The target is a putative acetyltransferase from a viral metagenome: MEIRKAEIDDIPFLAKLGRKFHEDAGFSPIQSYDEMGFQESLMNIVDNPLAILITMWEEEAFVGALSGGLFPNFFAPSETIAQSGFLCVMPEFRKSQAAKDLTGIFEKWAENMGASIVTYFGNTQSLINKFRKRGFKKTDTVMSLRIKE

The starting design is a 71-residue minibinder: NEKAERFLKSLEEAFEIITEKRLKRGEEIAASGDESLFPFTKNLEEFKKLVEAAAEVEKSYVEKLRKILLG

Here is the predicted structure of the unmutated complex.
Amino acid sequence: MEIRKAEIDDIPFLAKLGRKFHEDAGFSPIQSYDEMGFQESLMNIVDNPLAILITMWEEEAFVGALSGGLFPNFFAPSETIAQSGFLCVMPEFRKSQAAKDLTGIFEKWAENMGASIVTYFGNTQSLINKFRKRGFKKTDTVMSLRIKE
Amino acid sequence: NEKAERFLKSLEEAFEIITEKRLKRGEEIAASGDESLFPFTKNLEEFKKLVEAAAEVEKSYVEKLRKILLG
């Protein structure tokens, strides 16, 4: 298996999978999905040194991806937080080490870029349990309401 | 106003600190001899280029905020 940063040529393919990413993360009841808009978002990540889009491949087969970025802590701007955007693993690879490997390399990149905190959103209960064993703490529950159709 | 200028200055200083921290981390990795600690750059030189690019984006962010807060 190969883990690498996304390249511009990967983005049309990743954008086509975006509806599945959006549905698997549980966003579809509340958040809109726009494939062309998602494609533009991915292109902006690729060109931003404060962001990252990591892909994992087994030969030519897509295994999974993780996006994230670096942000100052609003309450202490000298502190940097690395925050995930989305994490997906294709169904046929979910019993593999894919999520562990994607999160591991994201955390290494975050450490090298000076982050002192790593935050993941949209986690399954299985991932939450694994994160707790690694010392992660639950810091919030996300509540969403659509106020305009 | 003077409060907005003070905030912008503290943010600039924070970004200077994080740039120095990144560069120090890169030097520590290079000194360790363990190239696997650079997951997406080939070597220290490429890591330094990444850090410099990040610093430029952070400077641009401050300048955009300056426009919003001070005109």

The site centres on a target helix bearing Ile105, Lys108, Trp109, Glu111, Asn112 and Met113, followed by Gly114. Around it lie strand residues, including Arg4, Lys5, Ile52 and Ile54, and loops carrying Pro49, Leu50, Pro77 and Ser78. The binder meets this surface with two helices and the loop between them.

All structures and effects described here are predictions from a structural model, plausible but unverified by experiment. Mutations are always in the binder, and each variant is compared with the incumbent, the best design so far.

Q: Is N1S/T41V/K64S likely to hurt the interaction with the target?

A: No, it should help, and the variant becomes the incumbent. Binder position 1 is at the chain's start, 41 in the connecting loop and 64 in the second helix. None touches the target steadily before or after, so the contacts do not explain the gain.

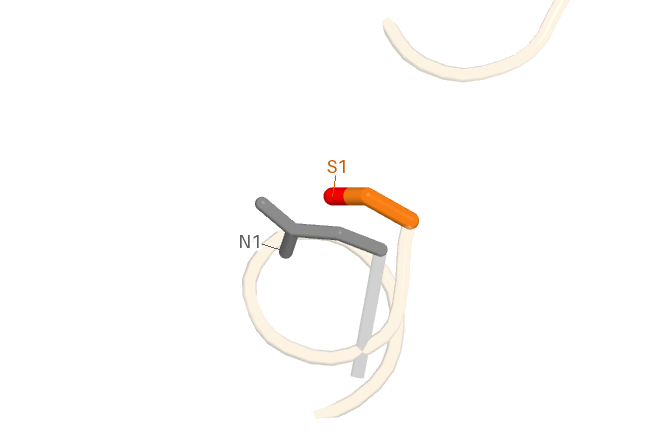
N1S, with the old side chain gray and the new one orange; target residues, blue in these close-ups, are too distant to be drawn here. These views use one predicted model apiece and draw its polar contacts as dashes; only those that persist from model to model count as bonds in the text.

Q: How would we classify the effect of A14F/K21N/F40E on predicted affinity: enhancing, neutral or detrimental?

A: Strongly detrimental, and the model cannot place the variant reliably. In the incumbent's first helix, Ala14 rests against target Pro77 and Ser78, and Lys21 hydrogen-bonds to the backbone of target Gly114. The binder's loop residue Phe40 lies among target Arg4, Lys5, Ile52, Ile54 and Ile105. Putting a charge against those isoleucines is plausibly costly, though either of the other mutations could contribute.

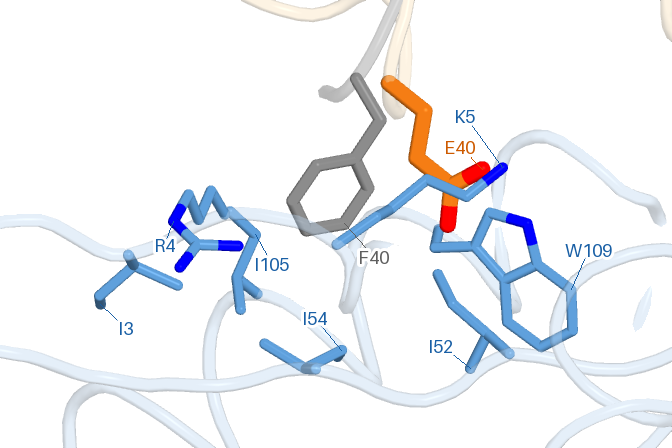
F40E, with the variant laid onto the earlier pose, near target Arg4, Lys5, Ile52, Ile54 and Ile105.

Q: Is I17H/R22V/F40V likely to be harmful to binding?

A: Yes, likely very harmful, and again no trustworthy pose emerges. In the binder's first helix, Ile17 has no steady contact to lose, but Arg22 lies against target Met113 and hydrogen-bonds to its backbone, which a valine side chain cannot do. At binder position 40, valine stays hydrophobic but may be too short to cover the target's isoleucines. We cannot separate these effects.

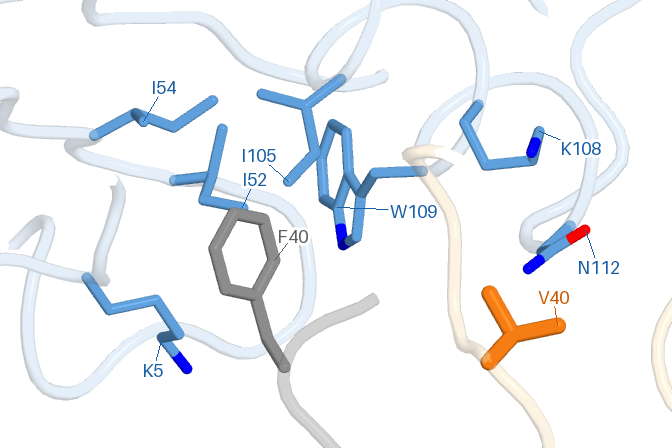
F40V, with the variant laid onto the earlier pose, near target Ile52, Ile54, Ile105 and Trp109.

Q: In the model, does K21D/L37M/A53Q tighten or loosen the complex?

A: It loosens the modelled complex. Binder Asp21 only grazes target Gly114 and loses the hydrogen bond that lysine made. In the binder's loop, Met37 keeps the backbone hydrogen bond to target Asn112 and adds contact with Lys108, while Gln53 in the second helix meets target Pro49 as alanine did. The short, acidic aspartate is a suspect, but it is not tested alone.

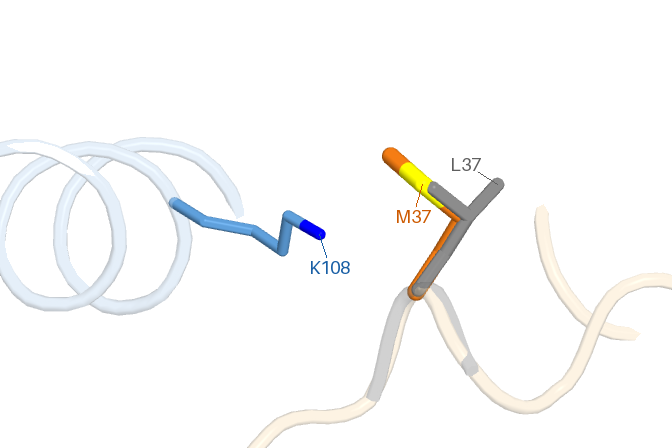
L37M beside target Lys108.

Q: Should we expect L37E/F47M/A54G/V57I to hurt the interaction?

A: Yes, it likely hurts. Binder Glu37 gains a salt bridge to target Lys108 and Phe38 picks up contact with target Asn112, but binder Arg25 loses its salt bridge to Glu111 and Pro39 leaves target Trp109. In the second helix, Met47 largely lets go of target Asn112 and Met113, as does Gly54 of target Pro49 and Leu50, which Ile57 still touches. Thinner packing, and glycine's tendency to destabilize helices, may outweigh the new charge pair.

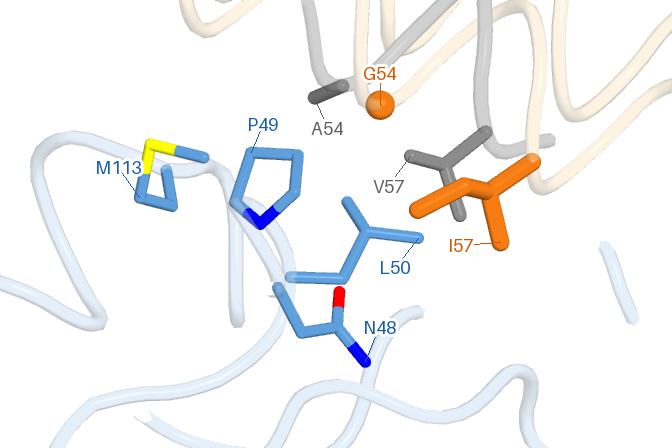
V57I and A54G beside target Asn48, Pro49, Leu50 and Met113.

Q: Is I18V/R25N/E35S/E52A predicted to be enhancing, neutral or detrimental?

A: Enhancing, and all four mutations pass into the new incumbent. In the binder's first helix, Arg25 had a salt bridge with target Glu111 and a hydrogen bond to Asn112; Asn25 instead hydrogen-bonds to the backbone of both. Binder residue 18 trades target Gly114 for Ser78, while binder Ile17 gains contact with Ser78 and Ile29 with Asn112. Binder positions 35 and 52 stay clear of the target. Shorter side chains may let the helix sit more snugly, though no one mutation can take the credit.

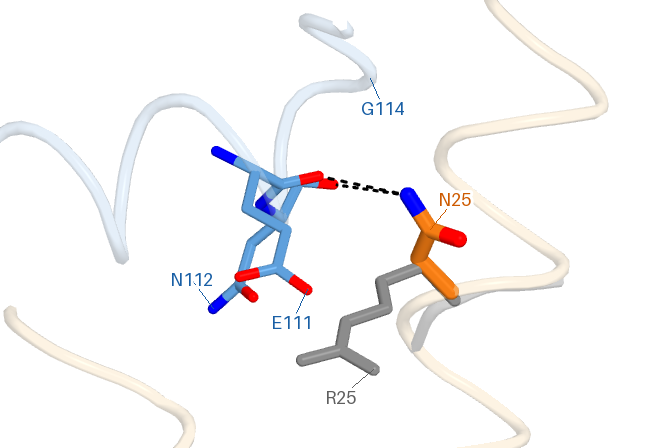
R25N beside target Glu111, Asn112 and Gly114.

Q: Is P39V likely to be harmful to binding?

A: No, likely beneficial, and it is carried forward. In the binder's loop, Pro39 touched target Ile105, Lys108 and Trp109. Val39 keeps only Lys108 and Trp109, and neighbouring binder Phe40 loses Trp109, so added contact is not the explanation. Proline restricts the backbone, and replacing it perhaps lets the loop take a more comfortable shape.

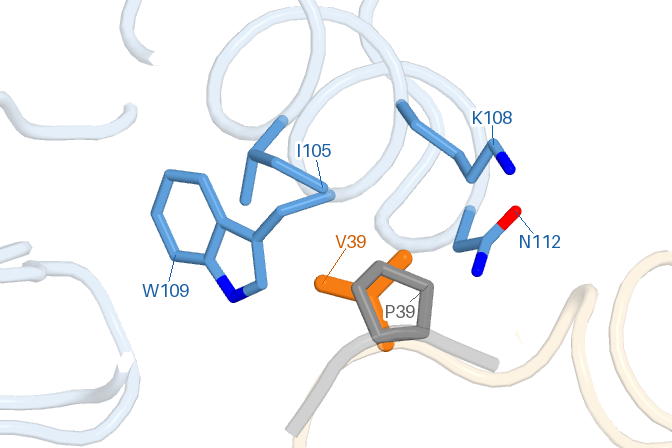
P39V beside target Ile105, Lys108, Trp109 and Asn112.

Q: Does K21L tighten or loosen the modelled complex?

A: Neither; the prediction is about the same, and the incumbent keeps Lys21. By this stage the binder's lysine simply leans on target Gly114, without its earlier hydrogen bond, and leucine does likewise. A hydrocarbon surface seems to suffice here, with no need for positive charge.

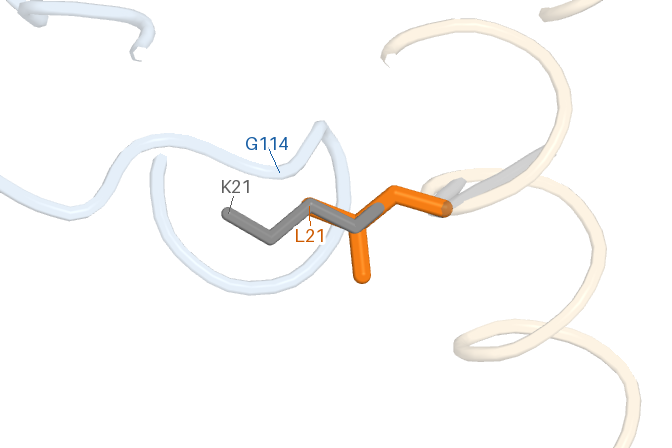
K21L beside target Gly114.

Q: Is F38T likely to hurt the interaction?

A: Yes, it likely hurts a great deal. Binder Phe38 only brushes target Asn112, and threonine makes no steady contact, which sounds like a small loss. Yet the adjacent binder Val39 also loses target Lys108 and Trp109. We can infer that the aromatic ring supports the loop's shape, so a residue can matter while scarcely reaching the target.

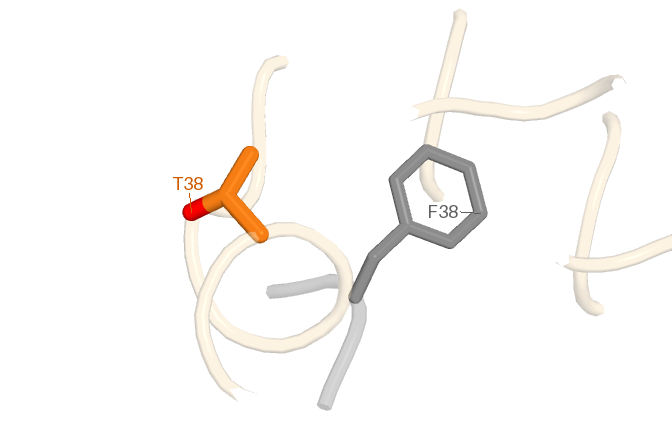
F38T, with the old binder laid onto the new pose and no target residue close enough to be drawn.

Q: How should we classify the predicted effect of V18Y/N25H/A54W?

A: Strongly detrimental, with no dependable pose. In the incumbent, Val18 touches target Ser78, Asn25 bonds to the backbone of target Glu111 and Asn112, and Ala54 nestles against target Pro49 and Leu50. Each mutation puts a ring where a smaller side chain fitted. Crowding is a reasonable guess, but we cannot say at which position.

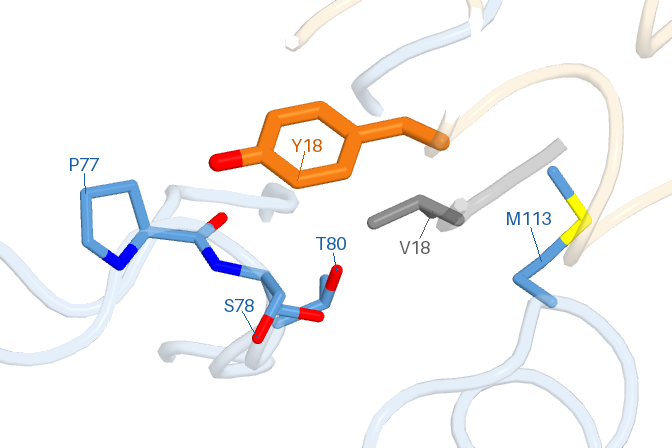
V18Y beside target Pro77, Ser78, Thr80 and Met113.

Q: Is A14L/V39A/A53E likely to be harmful to binding?

A: Yes, likely harmful. Each new side chain keeps its target partners: Leu14 has Pro77 and Ser78, Ala39 has Lys108 and Trp109, and Glu53 has Pro49. Binder Phe40 regains target Trp109, but binder Ile17 and Val18 both leave target Ser78. The larger leucine may prop the first helix away, and glutamate may be poorly suited to a nonpolar proline.

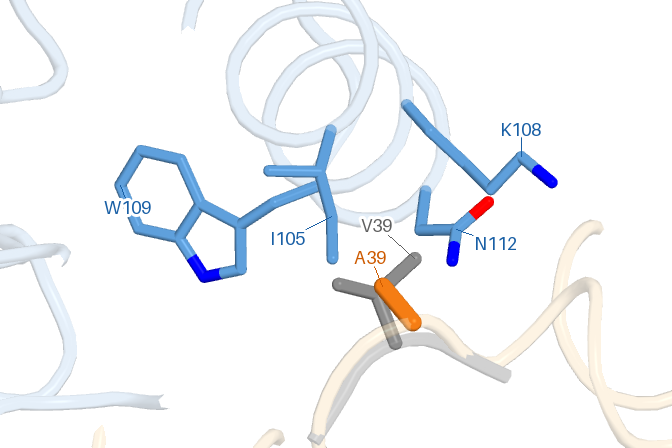
V39A, one of this variant's mutations, beside target Ile105, Lys108, Trp109 and Asn112.

Q: In the model, does V39A alone tighten or loosen the complex?

A: Neither; the modelled complex fares about the same, and Val39 stays. Binder Ala39 keeps target Trp109 and loses Lys108, while binder Phe40 picks up Trp109. Either small nonpolar residue appears adequate, which suggests that the previous variant's loss comes from A14L, A53E or the combination.

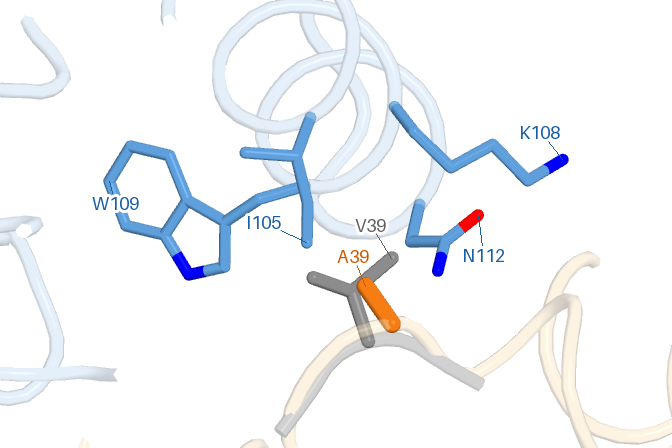
V39A beside target Ile105, Lys108, Trp109 and Asn112.

Q: Should we expect V18G/K21E/I29R/V39E to hurt the interaction?

A: Yes, it likely hurts badly. Binder Arg29, replacing an isoleucine that just reached target Asn112, hydrogen-bonds to that residue and forms a salt bridge with Glu111. Binder Glu39 makes another with target Lys108, but leaves Trp109. Meanwhile, binder Gly18 and Ile17 lose target Ser78, Glu21 hardly reaches Gly114, Leu37 loses its backbone bond to Asn112, and Phe40 loses Arg4. Exposed salt bridges compete with water, and here they apparently cannot repay the lost fit.

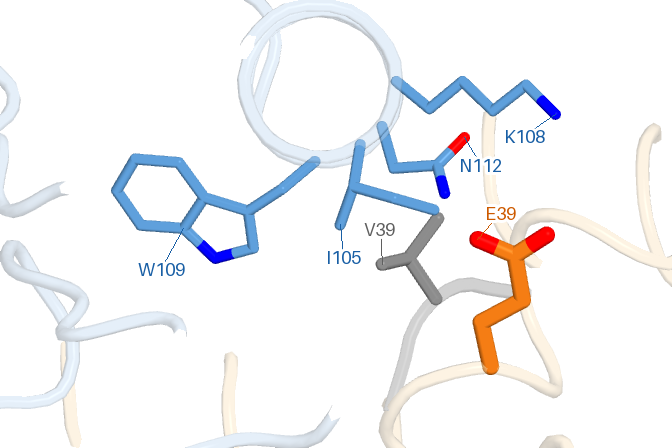
V39E beside target Ile105, Lys108, Trp109 and Asn112.

Q: Is R22Q/I29A/F47E enhancing, neutral or detrimental for predicted affinity?

A: Strongly detrimental, and the model settles on no convincing pose. The incumbent's Arg22 and Phe47 both touch target Met113, Phe47 also covers Asn112, and Ile29 makes only a glancing contact. Glutamine may be too short for the arginine's backbone hydrogen bond, and glutamate brings charge to a hydrophobic contact. Either could account for the loss.

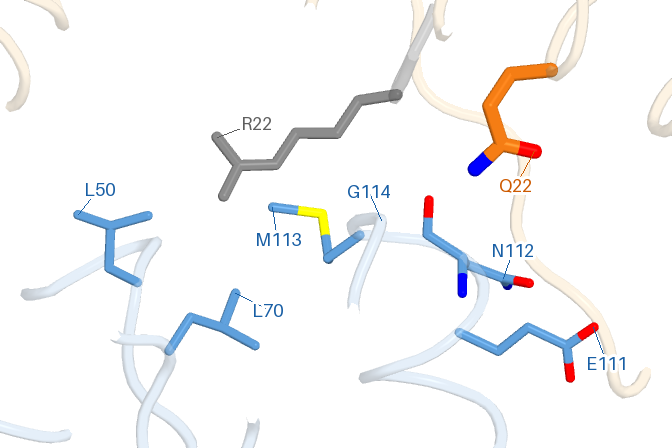
R22Q, with the variant laid onto the earlier pose, near target Leu70, Asn112, Met113 and Gly114.

Q: Is R22M/L37I/F47L likely to be harmful to binding?

A: Yes, likely very harmful. Binder Met22 touches target Leu70 and Met113 but cannot make the arginine's hydrogen bond. Binder Ile37 keeps its backbone bond to target Asn112, while Leu47 holds Met113 but loses Asn112. The binder also seems to shift: its Ala14 and Val18 leave target Ser78 for Pro72, and its Leu50 leaves Met113. Hydrophobic contact alone may not hold the helices in register.

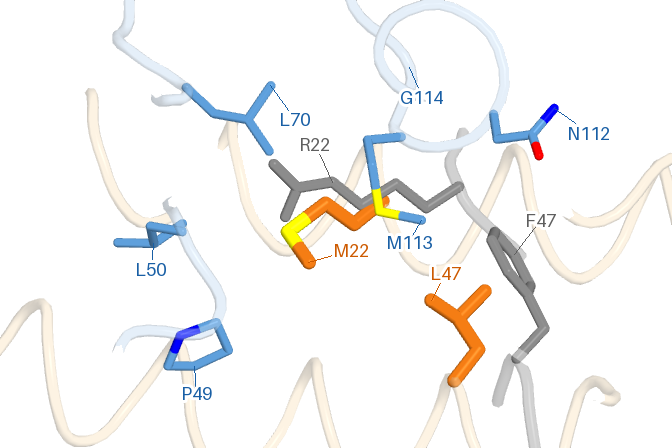
R22M and F47L beside target Pro49, Leu50, Leu70, Asn112 and Met113.

Q: Does R22K tighten or loosen the modelled complex?

A: It loosens the modelled complex greatly, leaving the pose uncertain. Lysine keeps the positive charge, so charge alone does not explain what binder Arg22 provides at target Met113. Arginine's reach and flat, hydrogen-bonding guanidinium group probably matter, which also fits the poor results of the variants carrying valine, glutamine or methionine here.

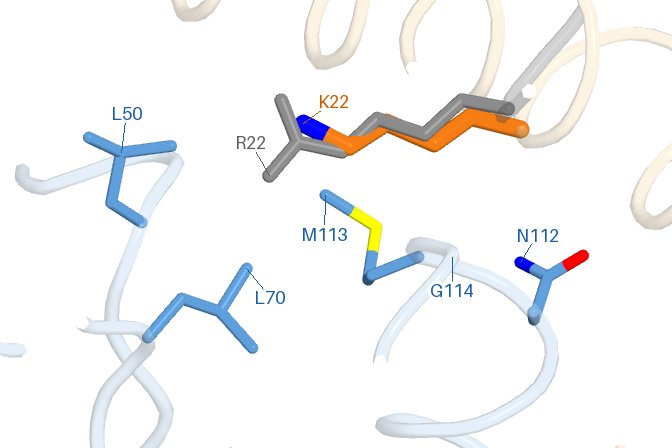
R22K beside target Leu50, Leu70, Asn112, Met113 and Gly114.

The best design overall carries N1S/I18V/R25N/E35S/P39V/T41V/E52A/K64S. It is predicted to be far better than the start, with a confidently modelled interface: SEKAERFLKSLEEAFEIVTEKRLKNGEEIAASGDSSLFVFVKNLEEFKKLVAAAAEVEKSYVESLRKILLG

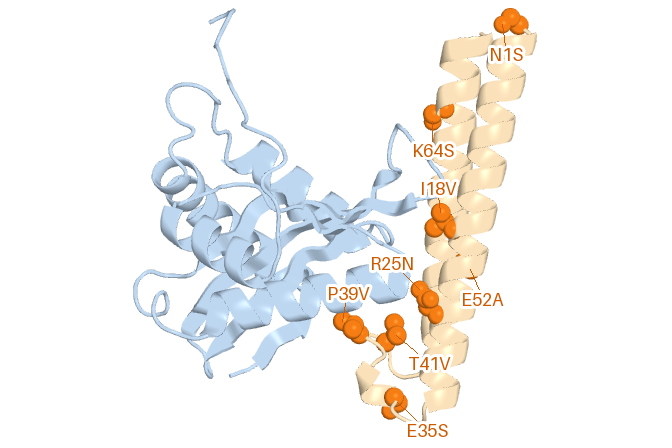
The final complex, with the target pale blue, the binder pale orange and the side chains that differ from the start as orange spheres.

What does this target want from a binder? In the first helix, the predictions favor Arg22 bonded to the backbone of target Met113, where even lysine is a poor substitute. They also favor Ala14, Ile17 and Val18 against target Ser78, and Asn25 at the backbone of target Glu111 and Asn112, although these are not tested singly. Binder position 21 accepts lysine or leucine.

In the binder's loop, they favor Phe38 as a likely support, valine or alanine at 39 beside target Trp109, and a backbone hydrogen bond from 37 to target Asn112. Binder Phe40 covers target Ile3, Ile52, Ile54 and Ile105. In the second helix, Phe47 and Leu50 meet target Met113, and compact Ala53, Ala54 and Val57 line the target loop at Pro49. The evidence for keeping Phe40 and Phe47 comes only from combined mutations.

With the same caution, the predictions argue against bulky residues at binder positions 14, 18 and 54, glycine at 18 or 54, acidic residues at 21, 40 or 47, and trading close packing and backbone hydrogen bonds for surface salt bridges.